# Side-chain swaps in a minibinder for arsenate reductase

The target is arsenate reductase from Pseudomonadota.

Target sequence: MITIYHNPRCSKSRETLALVQAASERLGEPVEIVEYLKEPPSLATLRQLHTMLGVPVREMLRDNEAPYADLGLADPGLTEAELLAAVADNPILLQRPVVVRNRRAAIGRPPENVAPLLA

Starting binder: SQAERSIDLAEKEIKRAKKAIKAGPTDDDIARIRLIIKVGKRRAKQAKRMVKKGAPNQKELKYLIRELKRLVKELEKLLKEALKALQ

Predicted complex (target, then binder):
Amino acid sequence: MITIYHNPRCSKSRETLALVQAASERLGEPVEIVEYLKEPPSLATLRQLHTMLGVPVREMLRDNEAPYADLGLADPGLTEAELLAAVADNPILLQRPVVVRNRRAAIGRPPENVAPLLA
Amino acid sequence: SQAERSIDLAEKEIKRAKKAIKAGPTDDDIARIRLIIKVGKRRAKQAKRMVKKGAPNQKELKYLIRELKRLVKELEKLLKEALKALQ
């Protein structure tokens, strides 16, 4: 199973989906497409994504969206749990795309960052 | 304004926190409550600086500061209740 957290309006997300779909055909693995703006990930799911990504939570955040400024998320005093809670309440904040396979994850920015997952 | 949005966020969170405490709060509820407290305190501090610097709308700013402080106090009370109920 290859899962992609996808925004169809984002070119990097569309390019990454194409790589995932090609790998799915080659590997014989199904693809799960999660449009996270329509089906927002829970805080529990976001914690799992953070663990699998192995990067600071701020790399999972988009800092150019209105909720980022509205909630003052630039404050270095905010904890990772608080930042993830903000993403759960405001899914537009999630950096996309996120690809998950075999309990590992990568952010497809650039899209080729997901290639190791798809090997 | 950011202060008005913070009042709306705090009022919404008070309602959610009361429901969560009644149903058995989670670590996720705690993180969300803590976030909104920090936002409210930050916005109240920003508004106090604007008053001190002589910004127009002194009455409106003082009202927003008072409301944010009241709502933050309520959230801090609910946070203590939620932490106790979590254990």

Every structure and binding change here is computed by a model that judges predicted interfaces; none is measured.

## Asp27→Gly

Would a binder carrying Asp27→Gly outcompete the incumbent, our best design so far, for the target?

Result: Plausibly not; the two are predicted to be evenly matched. Neither aspartate nor glycine at this position in the binder's second helix keeps contact with the target, so there seems little to lose. The starting design remains the incumbent.

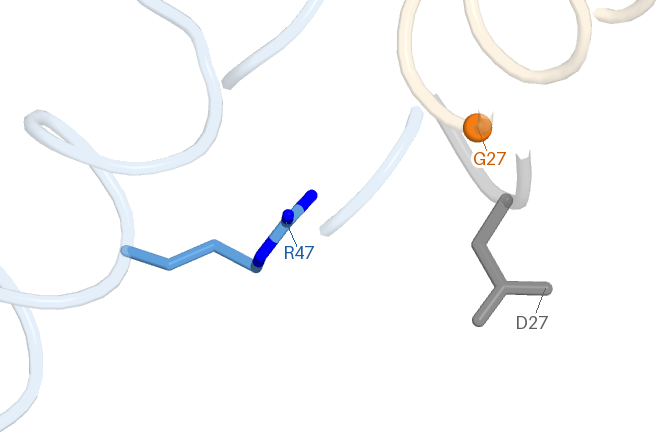
Asp27→Gly with target Arg47, showing the old side chain in gray, the new one in orange and the target in blue. Each close-up shows one of several predicted models, with close polar atoms joined by dashes; only those that persist from model to model count as bonds in the text.

## Arg42→Pro

Where does the Arg42→Pro candidate land relative to the incumbent?

Result: Below it, in the prediction. Binder Arg42, on helix 2, forms a salt bridge with target Asp75, while proline finds no lasting partner. Binder Leu9 gains contact with target Leu71, but the lost bridge and proline's tendency to disrupt helices probably outweigh that.

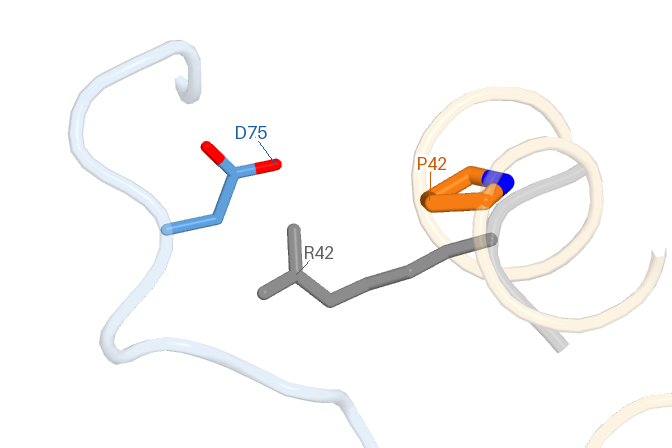
Arg42→Pro, shown with target Asp75.

## Ala31→Ile

Is binding preserved, improved or reduced following Ala31→Ile?

Result: Improved, the model predicts. Alanine on helix 2 rests against target Ala81, and the larger isoleucine also reaches target Glu82, plausibly burying more nonpolar surface. Elsewhere, binder Arg32 gains a salt bridge to target Asp89 and binder Leu9 meets target Leu71, while binder Arg34 leaves target Glu82. Some of the benefit may therefore be indirect. Ile31 is carried forward.

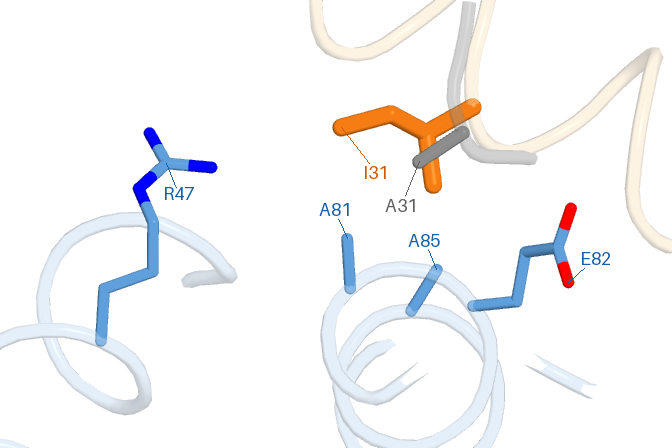
Ala31→Ile with target Arg47, Ala81, Glu82 and Ala85.

## Val39→Ala

Suppose a colleague thinks Val39→Ala binds more poorly than the incumbent. Would you agree?

Result: Predicted binding is comparable. Alanine on helix 2 still lies against target Leu71, as valine does, and a small nonpolar group apparently suffices. Binder Leu35 loses touch with target Leu78 at no evident cost. With nothing gained, Val39 stays.

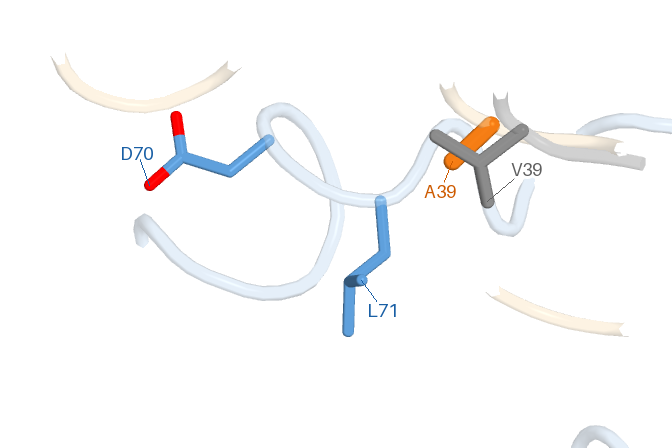
Val39→Ala with target Asp70 and Leu71.

## Arg5→Lys + Ile30→Val + Arg42→Asn

Would Arg5→Lys + Ile30→Val + Arg42→Asn outcompete the incumbent?

Result: Yes, it is expected to. On helix 1, Lys5 keeps arginine's packing and salt bridge with target Asp70. On helix 2, position 30 has no stable contact before or after. Binder Arg42, which in this incumbent simply lies against target Gly72 and Asp75, gives way to an asparagine that hydrogen-bonds to Asp75. That bond is a tempting explanation, but the swaps arrive together and none can claim the credit. All three are kept.

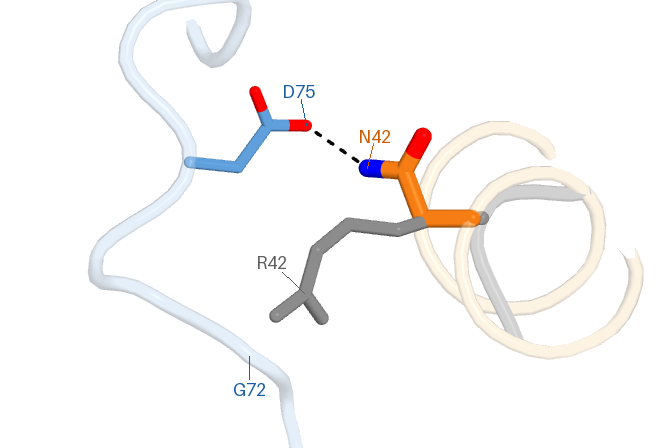
Arg42→Asn with target Gly72 and Asp75.

## Asn42→Thr

Where does Asn42→Thr stand against the incumbent?

Result: Below it, as modelled. The binder's hydrogen bond to target Asp75 dwindles to a glancing contact. Threonine can donate a hydrogen bond too, but its shorter, branched side chain probably cannot place the donor where asparagine does.

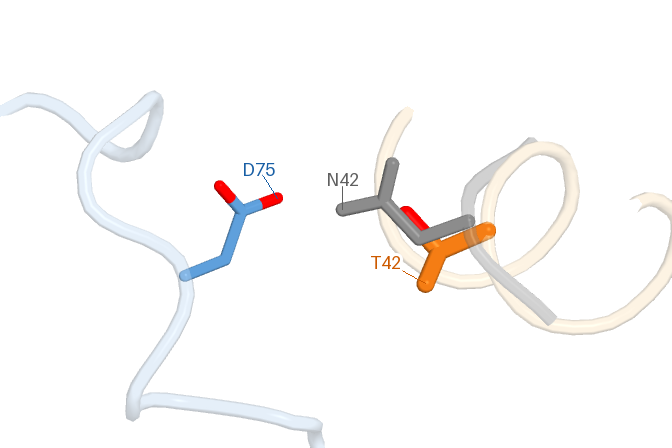
Asn42→Thr with target Asp75.

## Ser6→Asp + Asp28→Pro + Leu35→Ala

Does Ser6→Asp + Asp28→Pro + Leu35→Ala preserve, improve or reduce binding?

Result: Predicted binding is greatly reduced. The model cannot place this candidate reliably, so we reason from the incumbent. There, Ser6 on helix 1 grazes target Asp70. On helix 2, Asp28 lies against target Leu43 and pairs with target Arg47, while Leu35 nestles among target Leu78, Glu82 and Ala86. An acid facing an acid, a proline replacing a salt bridge and a shrunken hydrophobic contact could each contribute.

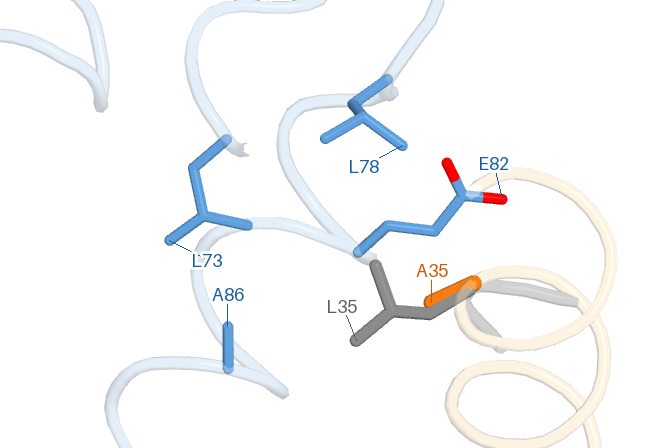
Leu35→Ala, with the candidate laid onto the earlier design's pose, beside target Leu73, Leu78, Glu82 and Ala86.

## Leu9→Ile

Is it true, as a colleague supposes, that Leu9→Ile binds more poorly than the incumbent?

Result: No, it is predicted to bind more strongly. Leucine on helix 1 touches target Leu71; isoleucine keeps that contact and adds target Asp70. The two side chains are the same size, so the gain probably comes from shape, with branching nearer the backbone suiting this surface. Ile9 joins the incumbent.

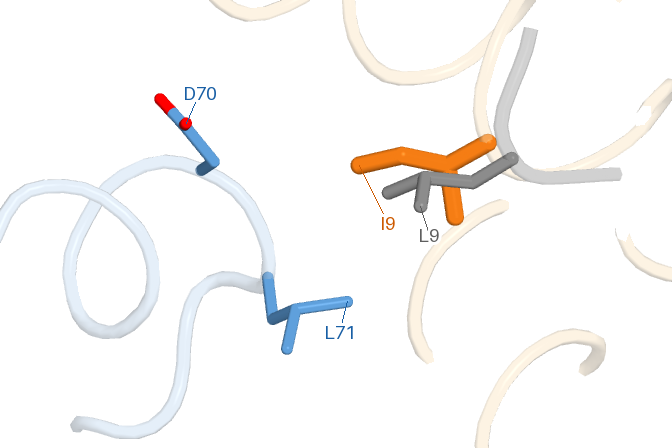
Leu9→Ile with target Asp70 and Leu71.

## Arg32→Asp

Would Arg32→Asp beat the incumbent in a contest for the target?

Result: No, it is expected to lose by a wide margin. Arg32 on the binder's helix 2 leans against target Asp89 and forms a salt bridge with it. Aspartate puts a negative charge beside that same carboxylate, presumably turning attraction into repulsion. Binder Ile9 also loses its contact with target Asp70.

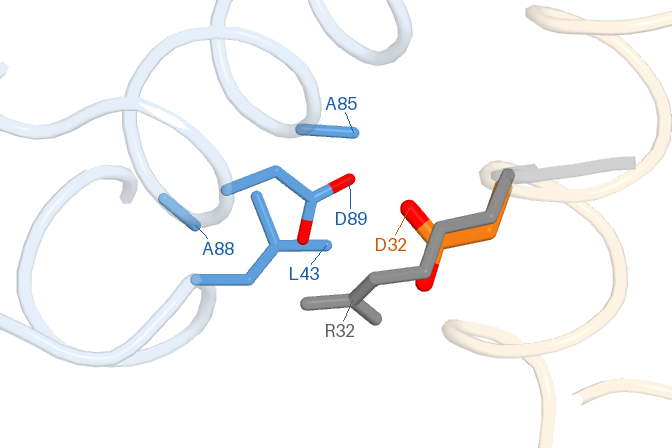
Arg32→Asp with target Leu43, Ala85, Ala88 and Asp89.

## Lys53→Glu

Where does Lys53→Glu land relative to the incumbent?

Result: On par, by the computation. This charge reversal lies farther along helix 2, where neither side chain engages the target, which probably explains the tolerance. Binder Arg43 loses its hydrogen bond to the backbone of target Ala69 without apparent penalty. The incumbent keeps Lys53.

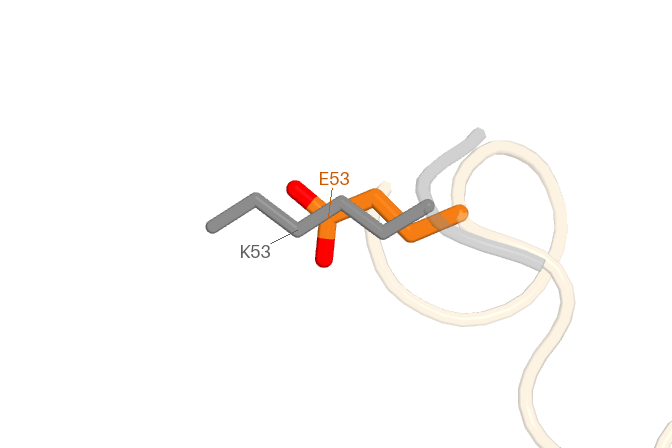
Lys53→Glu, with no target residue near enough to draw.

## Ile31→Arg + Arg32→Trp + Leu35→Asn

Is binding preserved, improved or reduced after Ile31→Arg + Arg32→Trp + Leu35→Asn?

Result: Sharply reduced, according to the model. No trustworthy bound arrangement emerges, so the new contacts are unknown. The binder gives up its salt bridge to target Asp89, and polar groups replace the hydrophobic side chains covering target Leu78, Ala81, Glu82 and Ala86. Any of these changes might be responsible.

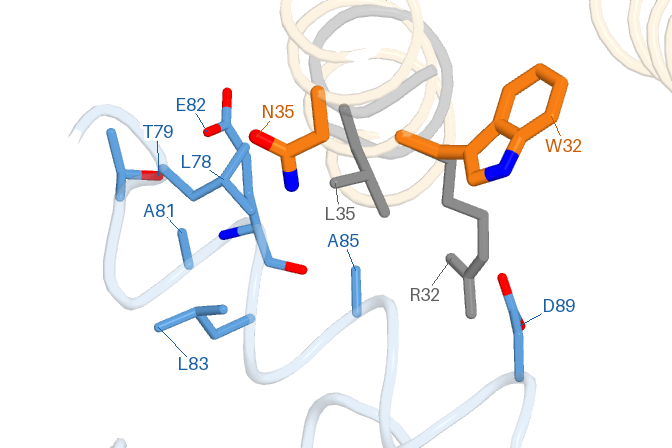
Arg32→Trp + Leu35→Asn, laid onto the earlier design's pose, with target Leu78, Thr79, Ala81, Glu82, Leu83, Ala85 and Asp89.

## Gln2→Glu + Ile31→Asp + Arg43→Lys

A colleague expects Gln2→Glu + Ile31→Asp + Arg43→Lys to bind more poorly than the incumbent. What is your view?

Result: The prediction agrees, and the drop is large. Binder Gln2, on helix 1, only brushes target Ala69 and Asp70, and glutamate brings a like charge near the latter. Binder Asp31 gains a salt bridge to target Arg47 but gives up isoleucine's packing on target Ala81 and Glu82. Lys43 on helix 2 shifts a hydrogen bond from the backbone of target Ala69 to that of Asp70. The new bridge apparently cannot offset the other changes.

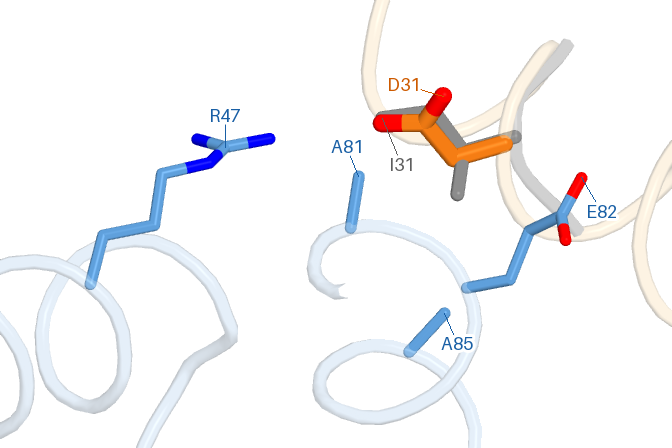
Ile31→Asp with target Arg47, Ala81, Glu82 and Ala85.

## Gln2→Glu + Asp28→Ser + Val39→Gln

Would Gln2→Glu + Asp28→Ser + Val39→Gln outcompete the incumbent?

Result: No, it is predicted to fall far behind. Its placement on the target is too uncertain for us to read contacts. Binder Glu2 may again repel target Asp70, serine lacks the charge to pair with target Arg47, and glutamine offers a polar amide to target Leu71. We cannot separate these possible costs.

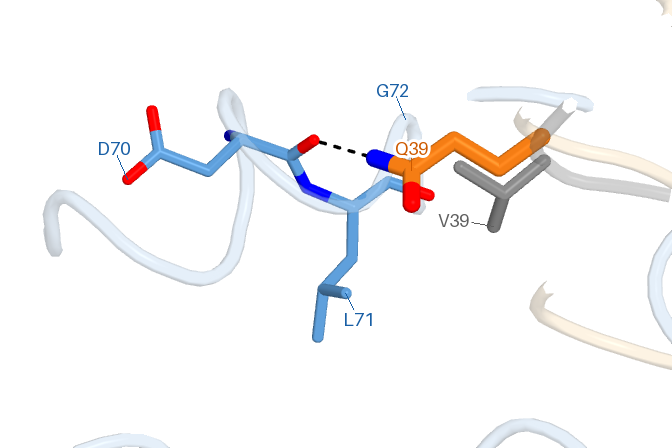
Val39→Gln with target Asp70, Leu71 and Gly72.

## Val39→Pro

Where would you place Val39→Pro relative to the incumbent?

Result: The model places it below. Proline keeps valine's contact with target Leu71 and adds target Gly72 and Leu78, so the contacts do not explain the decline. A likely cause is strain in the binder's helix 2, since proline lacks the backbone NH that a helix uses for hydrogen bonding.

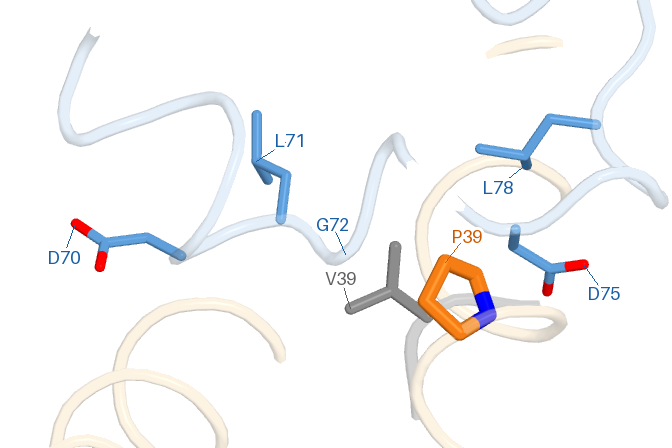
Val39→Pro with target Asp70, Leu71, Gly72, Asp75 and Leu78.

## Ile31→Val + Arg32→Asn + Arg43→Thr

Does Ile31→Val + Arg32→Asn + Arg43→Thr leave binding preserved, improved or reduced?

Result: Computed binding is much reduced. Binder Val31 still sits against target Ala81 and Glu82. Binder Asn32, however, only skims target Ala85 and Asp89, and binder Thr43 drops the hydrogen bond to target Ala69. The missing salt bridge to Asp89 is a reasonable suspect, consistent with Arg32→Asp, though this candidate does not isolate it.

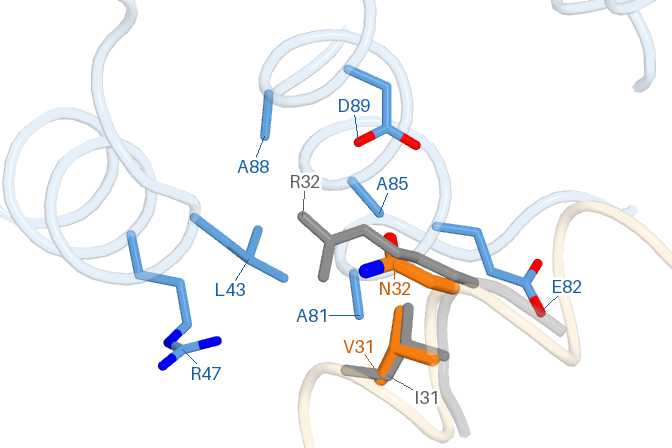
Ile31→Val + Arg32→Asn with target Leu43, Arg47, Ala81, Glu82, Ala85, Ala88 and Asp89.

## Ile9→Leu + Ile31→Tyr + Leu35→Lys

Does Ile9→Leu + Ile31→Tyr + Leu35→Lys bind more poorly than the incumbent, as a colleague suggests?

Result: Yes, far more poorly in the prediction. The model settles on no dependable complex. Binder position 9 reverts to the less favored leucine, tyrosine may be too bulky against target Ala81 and Glu82, and lysine brings a charge toward nonpolar target Leu78 and Ala86. The share of each is unknown.

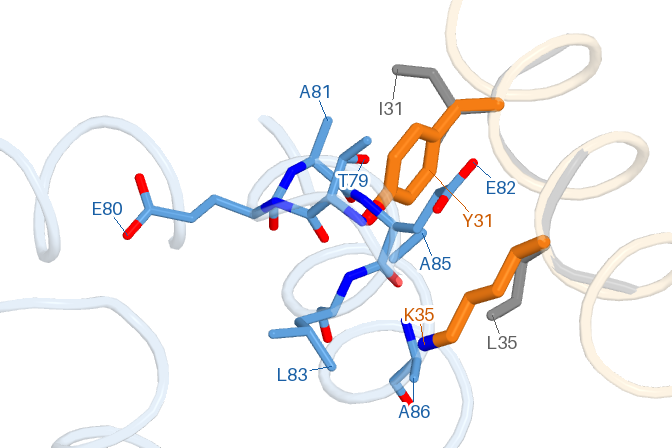
Ile31→Tyr + Leu35→Lys, laid onto the earlier design's pose, with target Thr79, Glu80, Ala81, Glu82, Leu83, Ala85 and Ala86.

## Leu35→Asp

Would Leu35→Asp outcompete the incumbent for the target?

Result: No, it is expected to lose heavily. This swap alone leaves the binder without a credible docking position. Leucine fits against target Leu78, Glu82 and Ala86, whereas aspartate would probably have to shed water and sit beside another acid. Position 35 may thus also contribute to the losses in the combined candidates that alter it.

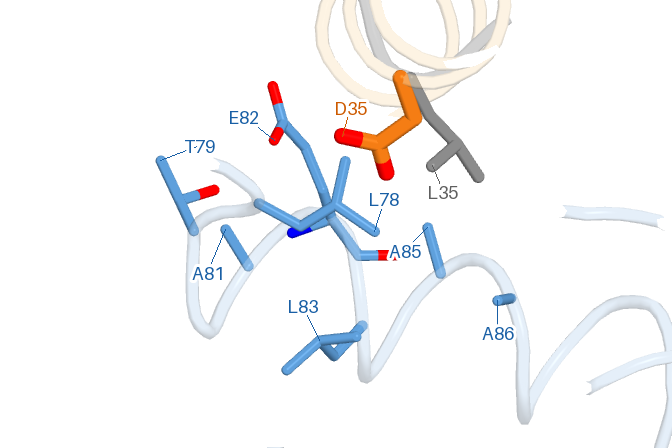
Leu35→Asp, laid onto the earlier design's pose, with target Leu78, Thr79, Ala81, Glu82, Leu83, Ala85 and Ala86.

## Lys38→Arg

Where does Lys38→Arg land relative to the incumbent?

Result: Far below it, as computed. Both side chains, on helix 2, hydrogen-bond to the backbone of target Gly77 and form a salt bridge with target Glu82. Packing shifts from target Leu78 and Glu82 to Gly77 and Leu78, and binder Leu35 loses contact with Leu78. That last loss is tolerated with Val39→Ala, so the contacts hardly explain so large a drop. Perhaps arginine's broad tip fits less well.

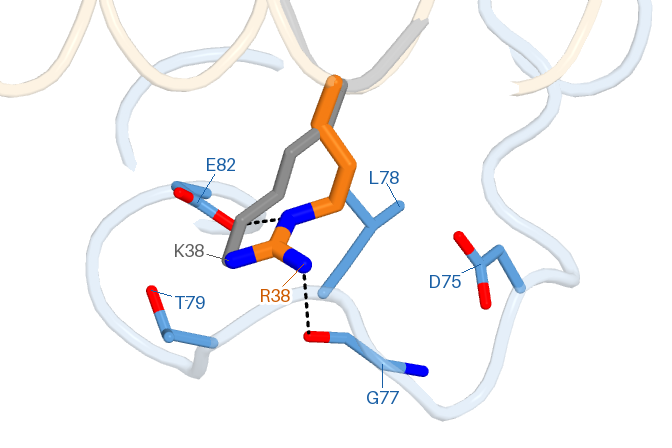
Lys38→Arg with target Asp75, Gly77, Leu78, Thr79 and Glu82.

## Lys5→His

Is binding preserved, improved or reduced following Lys5→His?

Result: Reduced, the model predicts. Histidine on helix 1 still rests on target Asp70, but a hydrogen bond replaces lysine's salt bridge. Histidine is mostly uncharged at neutral pH, which suggests that the full positive charge of lysine or arginine matters here. Lys5 stays.

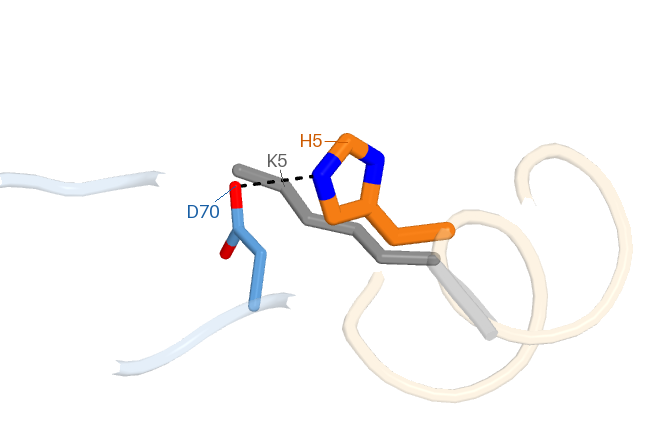
Lys5→His with target Asp70.

## What this target wants from a binder

The best design is the incumbent established by Leu9→Ile. It carries Arg5→Lys + Leu9→Ile + Ile30→Val + Ala31→Ile + Arg42→Asn and is predicted to bind far better than the start, through a confidently modelled interface.

Final binder: SQAEKSIDIAEKEIKRAKKAIKAGPTDDDVIRIRLIIKVGKNRAKQAKRMVKKGAPNQKELKYLIRELKRLVKELEKLLKEALKALQ

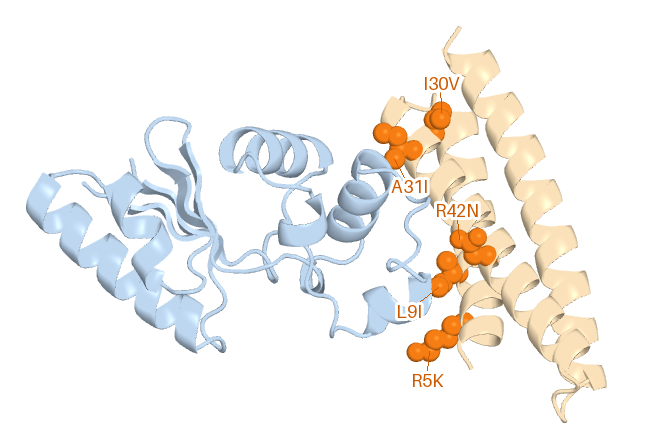
The final complex, with the target pale blue, the binder pale orange and the side chains that differ from the start as orange spheres.

The predictions favor a hydrophobic center on the binder's helix 2, with Leu35 against target Leu78, Glu82 and Ala86, and Ile31 against target Ala81 and Glu82. Target Leu71 is best covered by isoleucine at binder position 9 and a small nonpolar residue, valine or alanine, at position 39.

Around that center, they favor partners for a mostly acidic surface. Binder Lys5, Arg32 and Lys38 pair with target Asp70, Asp89 and Glu82, respectively, and binder Asn42 hydrogen-bonds to target Asp75. Binder Asp28 pairs with target Arg47 and binder Arg43 reaches the target backbone, though neither is swapped alone. Binder positions 27 and 53 tolerate the swaps tried.

The model disfavors acids facing target acids, proline at binder positions 39 and 42, and the loss of Leu35. Even keeping the charge is no guarantee, since it strongly prefers lysine to arginine at binder position 38.